Researcher: What surface does the binder cover, and what are the starting sequences?

Modeller: The target is a RelE/ParE family toxin from Endozoicomonas. The binder, a nanobody, covers a face built mostly from helices, with a strand edge beside them. Greasy target residues such as Leu5, Leu32, Leu35 and Leu39 sit near the acidic Asp21, Asp29 and Asp33 and the basic Arg10, Arg14 and Lys36. The structures and the effects on binding are all computed by a model, not measured, so whether any design really binds is unknown. Numbering runs sequentially along each chain.

Target sequence: MKVRLSVAARDDYRKIATYLDEHCPAVTDRILDTLKFNLDRLQDHPMAGNKVGRYRKIQVVGTPYVMYYLLTTSELLVVRIFHEKQKR

Starting nanobody: EVQLVESGGGLVQTGDSLRLSCAASGSIDFPLYLAWFRQAPGKQRELVARVRVSGGTNYADFAKVRFTISRDTAKQTVYLQMSSLRPEDTAVYYCAVKISNAFYWGQGTQVTVSS

Computed backbone of the complex, before any changes:
């Protein structure tokens, strides 16, 4: 199954990294690595997220972040990466 | 798959300036940082400078004053501005991206500084 990030999700990632480097620089690399690791795991288990309309939503274990993604027969598209308390 | 292509190397004289460019083909997902490394003949590859996805930079001691790393996030391009070049800067310069525990490397561009 092909996995990719939308333009919006790549921008979300950059903003997360910027926030962490500014406020919690000691943990930035660990959090970003954990996002990558969980996306790799999700590629193996694409149905793991809970359905929310057309999307699936999954908490990224070990972080305060949630990934929203679309799933087709051949592709997993991460559409957004939000903080769990972030509106939207 | 990430592919990195360096450009801007060449033969220059002591005291000259040179700007290296590195363009990424495709999308870079989950980078920790982009970097320039260099390798002189018979020596190990060494970090020159790096820039984090957040924009923070770090430099090797030999590069702190004379070199500047920057990136164009819209174009997924990283640059190395080198000033006051010296013969000891002669090396192949490599662009790299760090993703998790792995580096992905370009092919390198030769910089040769004559005395």
């Amino acid at each position: 199954m092909k996995v990719r990030l939308s333009v919006a999700a790549r921008d979300d990632y950059r903003k997360i990294a910027t926030y962490l480097d500014e406020h919690c620089p000691a943990v930035t690399d660990r959090i970003l690595d954990t996002l990558k690791f969980n996306l790799d795991r999700l590629q193996d288990h694409p149905m793991a997220g809970n359905k929310v309309g057309r999307y699936r939503k999954i908490q990224v274990v070990g972080t305060p972040y949630v990934m929203y993604y679309l799933l087709t027969t051949s592709e997993l598209l991460v559409v957004r990466i939000f903080h769990e308390k972030q509106k939207r | 798959e990430v592919q990195l292509v360096e450009s801007g190397g060449g033969l220059v004289q002591t005291g000259d300036s040179l700007r290296l460019s590195c363009a990424a083909s495709g999308s870079i997902d989950f980078p920790l940082y982009l970097a320039w490394f260099r390798q002189a003949p018979g020596k190990q590859r060494e970090l020159v400078a790096r820039v984090r996805v957040s924009g923070g930079t770090n430099y090797a001691d030999f590069a702190k004053v004379r070199f500047t790393i920057s990136r164009d996030t819209a174009k997924q391009t990283v640059y190395l501005q080198m000033s006051s070049l010296r013969p000891e800067d002669t090396a192949v310069y490599y662009c790299a991206v760090k993703i998790s525990n792995a580096f992905y490397w370009g092919q390198g561009t030769q910089v040769t500084v004559s005395s």

Researcher: In the starting design, the binder's Phe30, in the first loop (CDR1), lies among the target's Leu5, Tyr13, Leu35, Lys36 and Leu39. What does Phe30→Met do?

Modeller: It is predicted to be helpful, so Met30 enters the parent. The new side chain touches the same five target residues, and the backbone hydrogen bond to the target's Tyr13 remains. Nearby, the binder's Asp29 gains a hydrogen bond to the backbone of the target's Leu5. Perhaps a flexible, unbranched side chain suits this greasy patch better than a rigid ring.

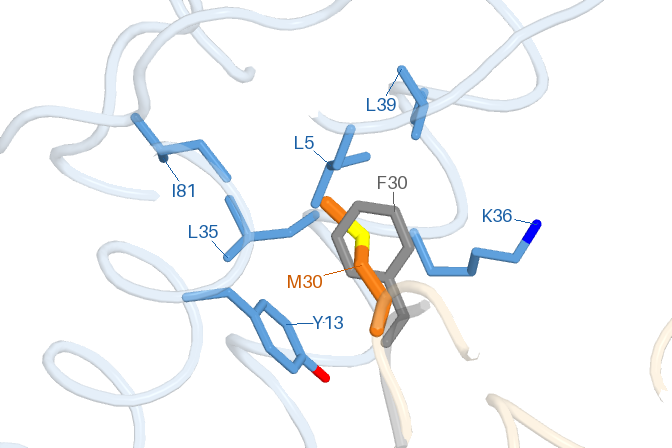
Phe30→Met on the binder, with the old side chain gray, the new one orange and the target's Leu5, Tyr13, Leu35, Lys36, Leu39 and Ile81 blue. Throughout, dashed lines are the polar contacts of just the one model drawn; the description keeps to bonds found in a majority of the models.

Researcher: Next is Asn101→Lys in the third loop (CDR3), where the binder's Asn101 only grazes the target's Asp33.

Modeller: This replacement is also predicted to be helpful, and Lys101 joins Met30 in the parent. The contacts don't fully explain it, because Lys101 holds no steady contact with the target. A plausible inference is a loose, longer-range attraction between its positive charge and the acidic Asp33.

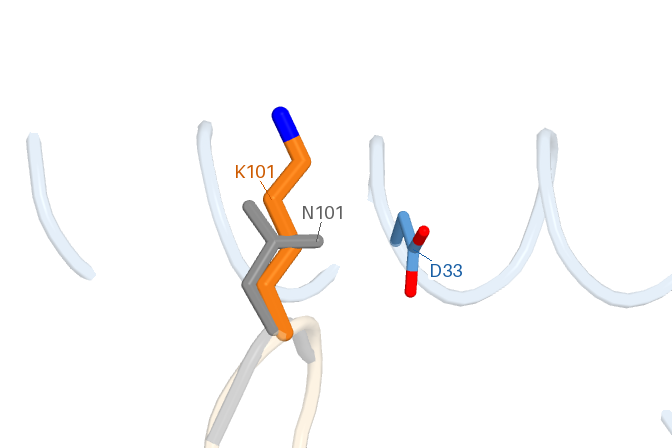
Asn101→Lys on the binder, near the target's Asp33.

Researcher: Beside it, the binder's Ser100 lies lightly against the target's Asp33 and Lys36. How does Ser100→Glu fare?

Modeller: Glu100 is predicted to be strongly harmful, and the parent is unchanged. The longer side chain does reach the target's Lys36 and Phe37, but it also brings a negative charge close to the target's Asp40. That repulsion may be part of the cost. Elsewhere, the binder's Asp29 loses its hydrogen bond to Leu5 and Met30 loses touch with Leu39, while the binder's Arg50 gains a salt bridge to the target's Asp29.

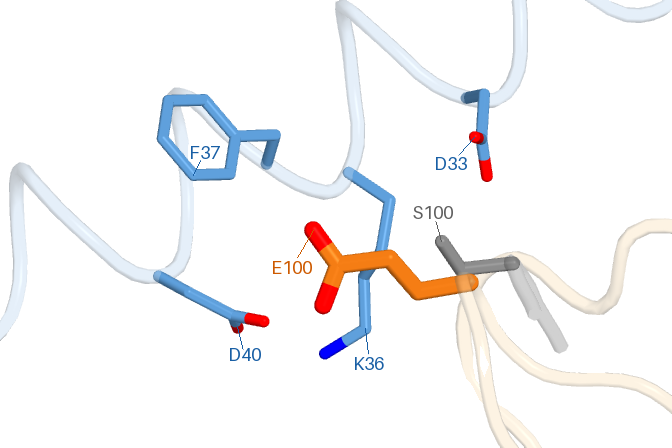
Ser100→Glu on the binder, with the target's Asp33, Lys36, Phe37 and Asp40.

Researcher: In the parent, the binder's Asp29 hydrogen-bonds to the backbone of the target's Leu5, rests against that residue and forms a salt bridge with the target's Arg10. What if the acid is kept but lengthened, Asp29→Glu?

Modeller: That is predicted to be harmful, so Asp29 stays. Glu29 still touches Leu5, but both the hydrogen bond and the salt bridge disappear. The charge is the same, so the extra length probably places it poorly.

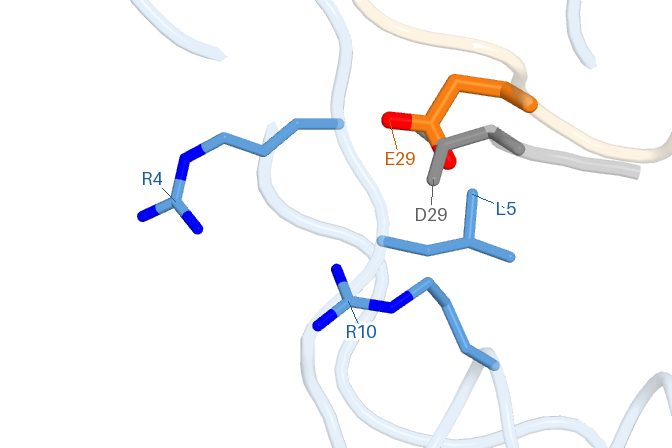
Asp29→Glu on the binder, with the target's Arg4, Leu5 and Arg10.

Researcher: Now three together: Asp29→Tyr/Pro31→Val/Val53→Pro. Pro31 bonds to the target's Tyr13 through its backbone, and Val53, in the second loop (CDR2), touches the target's Tyr13 and Arg14.

Modeller: The trio is predicted to be strongly harmful and is not carried forward. Tyr29 spreads over the target's Val3, Leu5, Lys36 and Leu39, but gives up the polar links of Asp29. Val31 keeps the backbone bond, while Pro53 trades Arg14 for the target's Leu32. The binder's Ser27 also loses its hydrogen bond to Arg10. More greasy contact evidently doesn't compensate here, though the design can't show which replacement does the damage.

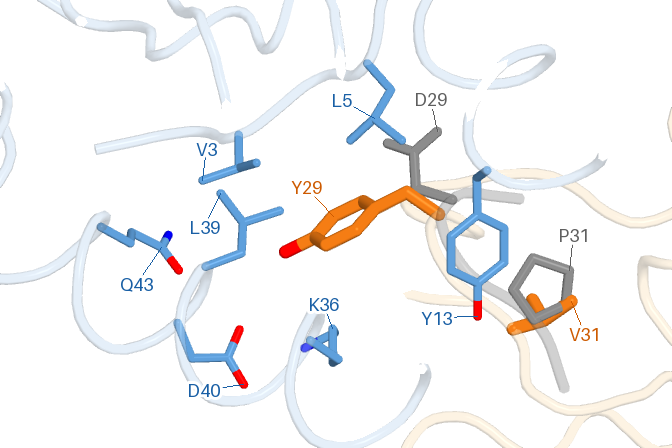
Asp29→Tyr and Pro31→Val on the binder, with the target's Val3, Leu5, Tyr13, Lys36, Leu39, Asp40 and Gln43.

Researcher: The binder's Arg52, also in the second loop, forms salt bridges with the target's Asp21 and Asp29. What follows from Arg52→Pro?

Modeller: A harmful effect is predicted, and Arg52 is retained. Pro52 has no steady contact with the target. The binder's Ser54 picks up a backbone hydrogen bond to the target's Thr18, but losing a positive charge opposite two acids is the likely reason for the decline.

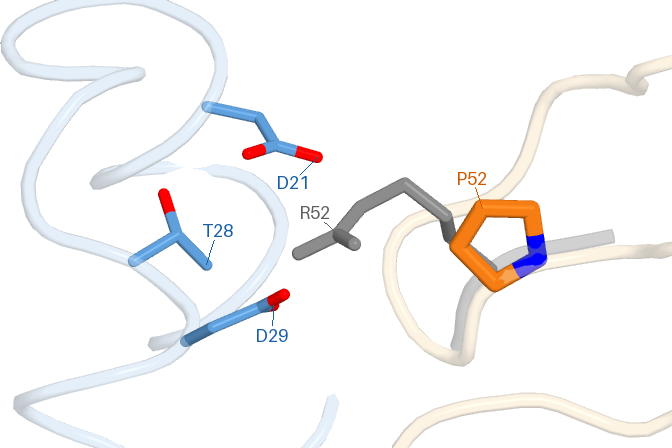
Arg52→Pro on the binder, with the target's Asp21, Thr28 and Asp29.

Researcher: In the third loop, the binder's Ile99 rests on the target's Lys36. Consider Ile99→Tyr.

Modeller: Tyr99 is predicted to be strongly harmful, leaving the parent as it was. It still lies against Lys36, so that contact alone doesn't explain the result. The binder's Asp29 loses its bond to Leu5, and Ser54 no longer rests against the target's Asp21. The bulkier ring may disturb how the neighbouring loops settle.

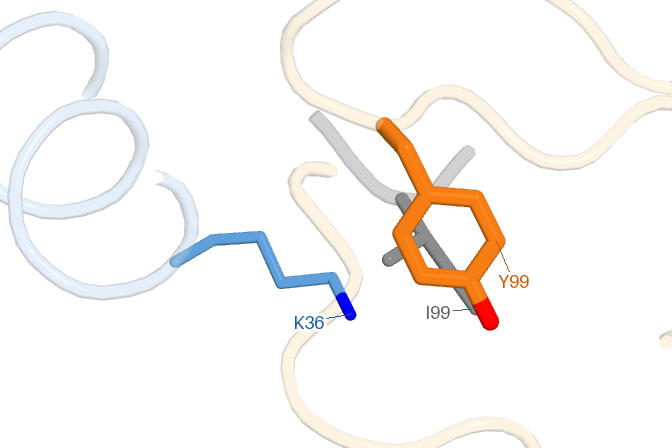
Ile99→Tyr on the binder, with the target's Lys36.

Researcher: Back in the first loop, what does Met30→Leu do to the greasy patch?

Modeller: It is predicted to be strongly harmful, so Met30 remains. Leu30 keeps the backbone bond to Tyr13 and still touches Leu5, Tyr13, Lys36 and Leu39, but loses the target's Leu35. The binder's Asp29 also drops its bond to Leu5. Leucine is just as greasy but shorter and branched, which suggests that shape matters here as well as greasiness.

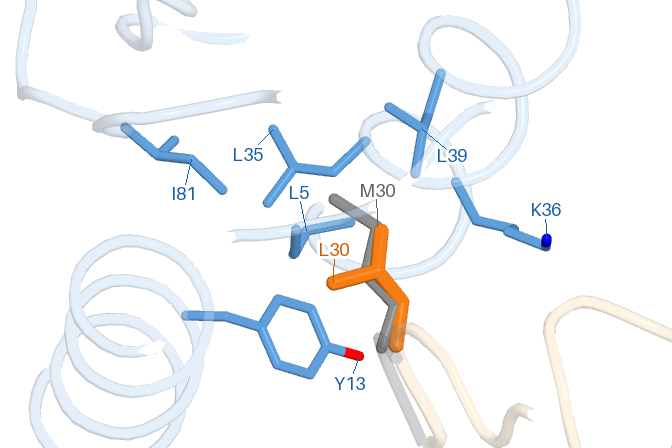
Met30→Leu on the binder, with the target's Leu5, Tyr13, Leu35, Lys36, Leu39 and Ile81.

Researcher: And trimming the third loop's side chain, Ile99→Ala?

Modeller: Strongly harmful, by prediction, and Ile99 stays in place. The model gives no reliable placement for this design, so its contacts can't be read. Alanine is much smaller, and probably leaves Lys36 with too little to rest against.

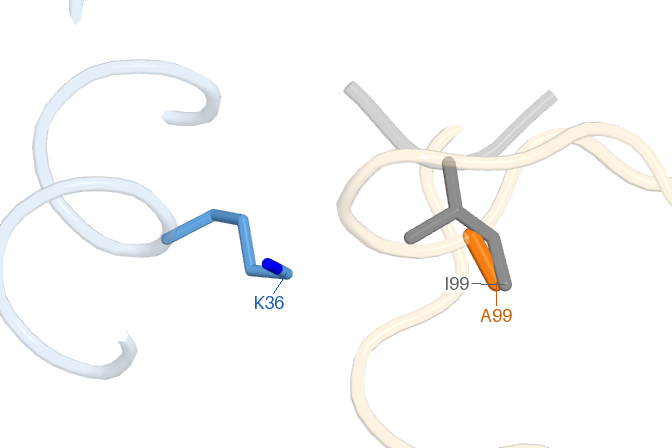
Ile99→Ala on the binder, with the target's Lys36.

Researcher: Another trio: Ser27→Ala/Asp29→Gln/Leu32→Val. In the parent, Ser27 hydrogen-bonds to the target's Arg10, and the binder's Leu32 meets the target's own Leu32.

Modeller: Together they are predicted to be harmful, and none is adopted. Ala27 loses its link to Arg10. Gln29 keeps the bond to the Leu5 backbone and touches the target's Arg4, but has no charge to pair with Arg10. Val32 still meets the target's Leu32 and adds Asp29. Weaker polar contact with Arg10 is a possible cause, but the three effects can't be separated.

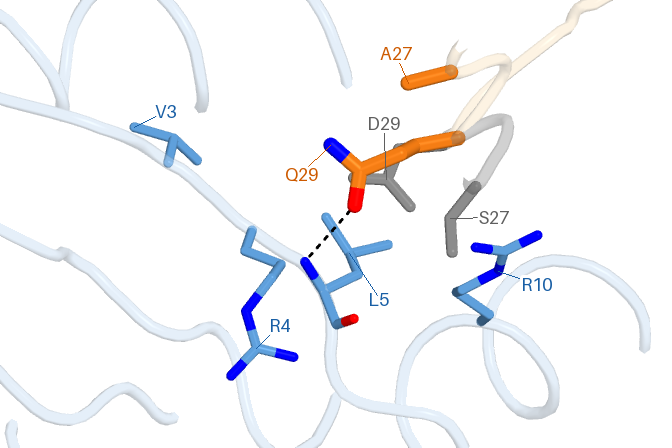
Ser27→Ala and Asp29→Gln on the binder, with the target's Val3, Arg4, Leu5 and Arg10.

Researcher: Then Ser27→Thr on its own?

Modeller: This one is predicted to be harmless, about level with the parent, which keeps Ser27. Thr27 only brushes Arg10 and the hydrogen bond is gone, while the binder's Ser100 and Lys101 gain contacts with the target's Asp33. Those gains may offset the loss.

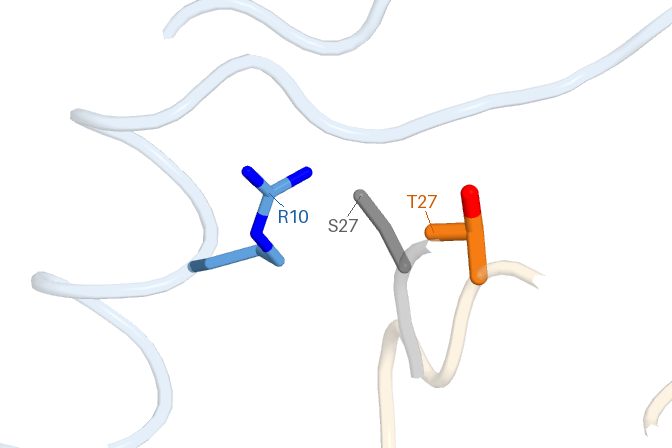
Ser27→Thr on the binder, with the target's Arg10.

Researcher: The next design combines Ser27→Asn/Asp29→Thr/Ser54→Asp. The parent's Ser54 hydrogen-bonds to the target's Asp21 and also touches Thr18.

Modeller: The combination is predicted to be strongly harmful, and the parent stands. No trustworthy placement emerges, so there are no contacts to compare. An acid at position 54 would face the acidic Asp21, a likely source of repulsion, but the other two replacements may share the blame.

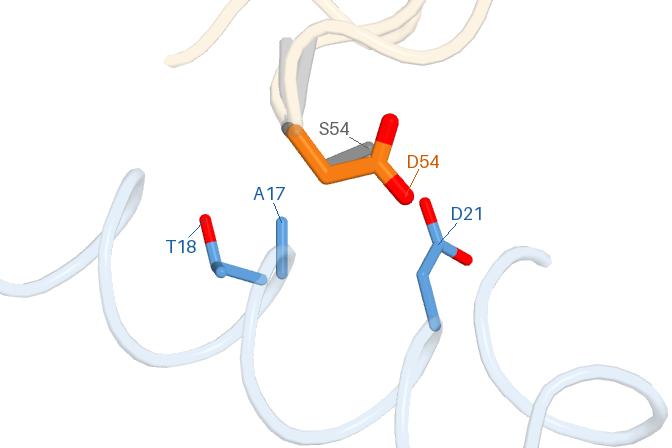
Ser54→Asp on the binder, laid onto the earlier design's pose, with the target's Ala17, Thr18 and Asp21.

Researcher: What about a small change at the third loop's serine, Ser100→Thr?

Modeller: It is predicted to be strongly harmful, and Ser100 is kept. The model can't settle on a placement. Threonine keeps the hydroxyl but adds bulk, so space may be tight beside Asp33 and Lys36.

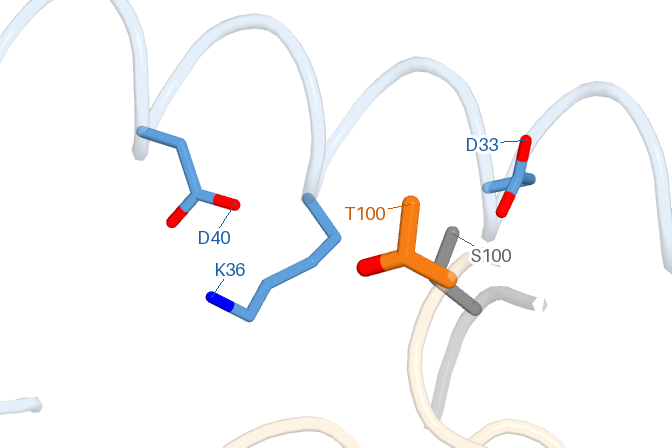
Ser100→Thr on the binder, with the target's Asp33, Lys36 and Asp40.

Researcher: And Val53→His, against the target's Tyr13 and Arg14?

Modeller: Again the prediction is strongly harmful, and Val53 holds its place. The pose is too uncertain to show what His53 touches. Histidine is larger and more polar than valine, which may suit this spot poorly.

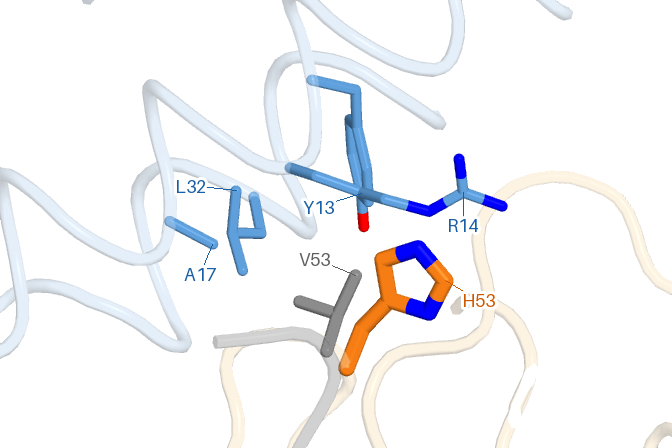
Val53→His on the binder, with the target's Tyr13, Arg14, Ala17 and Leu32.

Researcher: Ile99→Val removes only one carbon. Does that matter?

Modeller: By prediction it does: the replacement is strongly harmful, and Ile99 stays. Val99 still rests on Lys36, though the binder's Asp29 loses its bond to Leu5. So slight a trim hardly accounts for so large an effect, and the contacts leave much of it unexplained.

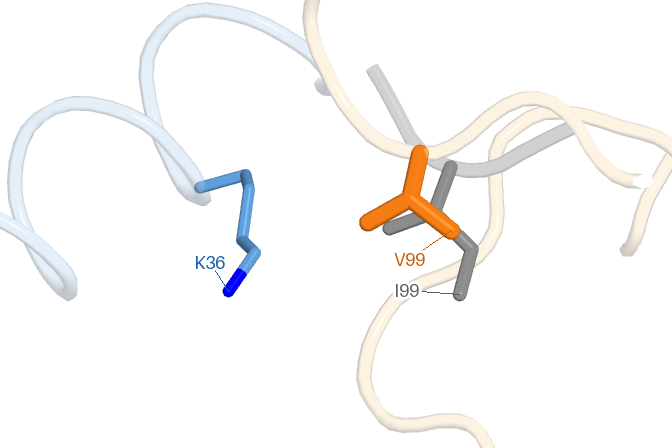
Ile99→Val on the binder, with the target's Lys36.

Researcher: Ser54→Asn puts a larger, uncharged polar group opposite Asp21.

Modeller: It is predicted to be strongly harmful, so the parent keeps Ser54. No dependable pose is available. Since asparagine carries no charge, repulsion can't be the reason; its greater size is a more likely one.

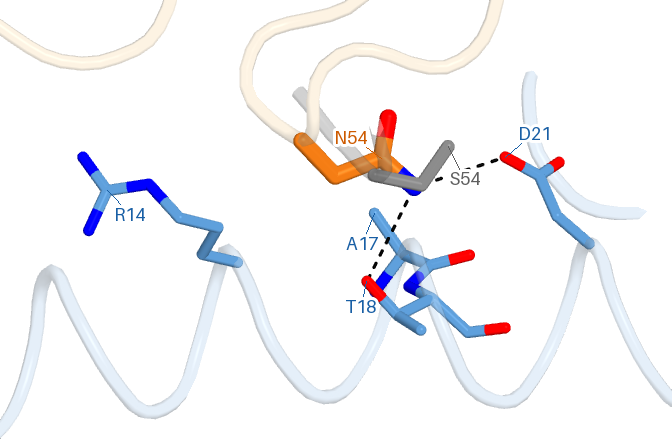
Ser54→Asn on the binder, with the target's Arg14, Ala17, Thr18 and Asp21.

Researcher: Now Asp29→Asn/Leu32→Ile/Leu34→Met, all in the first loop. Leu34 has no steady contact with the target.

Modeller: The trio is predicted to be helpful, and all three replacements enter the parent. Asn29 swaps the bond to Leu5's backbone for one to the backbone of the target's Val3, still touching Leu5 but giving up the salt bridge with Arg10. Ser27 loses its bond to Arg10 too. Ile32 still meets the target's Leu32, and Met34 stays clear of the target. Asn29 may gain by bonding to the strand without needing a charge partner, but the credit can't be assigned to any one replacement.

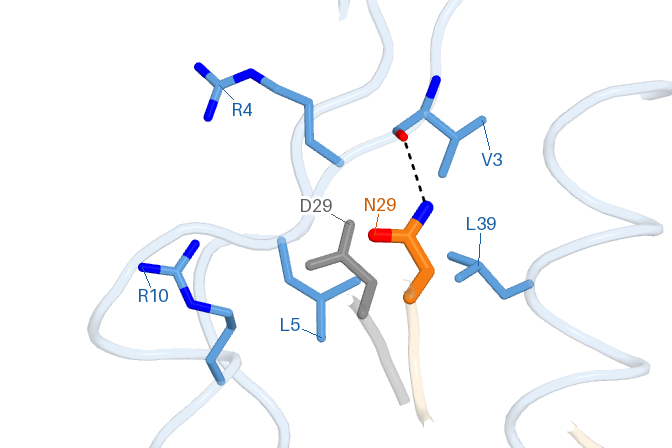
Asp29→Asn on the binder, with the target's Val3, Arg4, Leu5, Arg10 and Leu39.

Researcher: Which design finishes on top?

Modeller: This last one, carrying Met30, Lys101, Asn29, Ile32 and Met34. It is predicted to be far better than the starting design, with a confident modelled interface.

Final nanobody: EVQLVESGGGLVQTGDSLRLSCAASGSINMPIYMAWFRQAPGKQRELVARVRVSGGTNYADFAKVRFTISRDTAKQTVYLQMSSLRPEDTAVYYCAVKISKAFYWGQGTQVTVSS

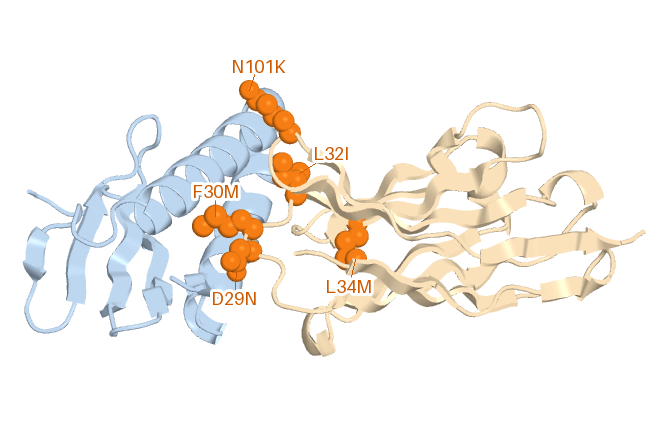
The whole final complex, with the target pale blue, the binder pale orange and the side chains that differ from the start shown as orange spheres.

Researcher: So what does this target want from a binder?

Modeller: The predictions favor a flexible, greasy side chain at position 30, where methionine does better than phenylalanine or leucine against Leu5, Tyr13, Leu35, Lys36 and Leu39. Position 52 calls for a positive charge facing Asp21 and Asp29. Position 54 favors a small serine by Asp21; asparagine is harmful, and aspartate fails in company. Valine suits position 53, where histidine is harmful.

In the third loop, keep isoleucine at 99, since tyrosine, valine and alanine are all strongly harmful, and serine at 100, avoiding added bulk or negative charge. Lysine at 101 helps, perhaps through Asp33. At 29, a short polar side chain that reaches the strand's backbone looks best, but only the harm from glutamate is isolated; asparagine's benefit comes in company. Position 27 tolerates threonine, so its bond to Arg10 seems dispensable.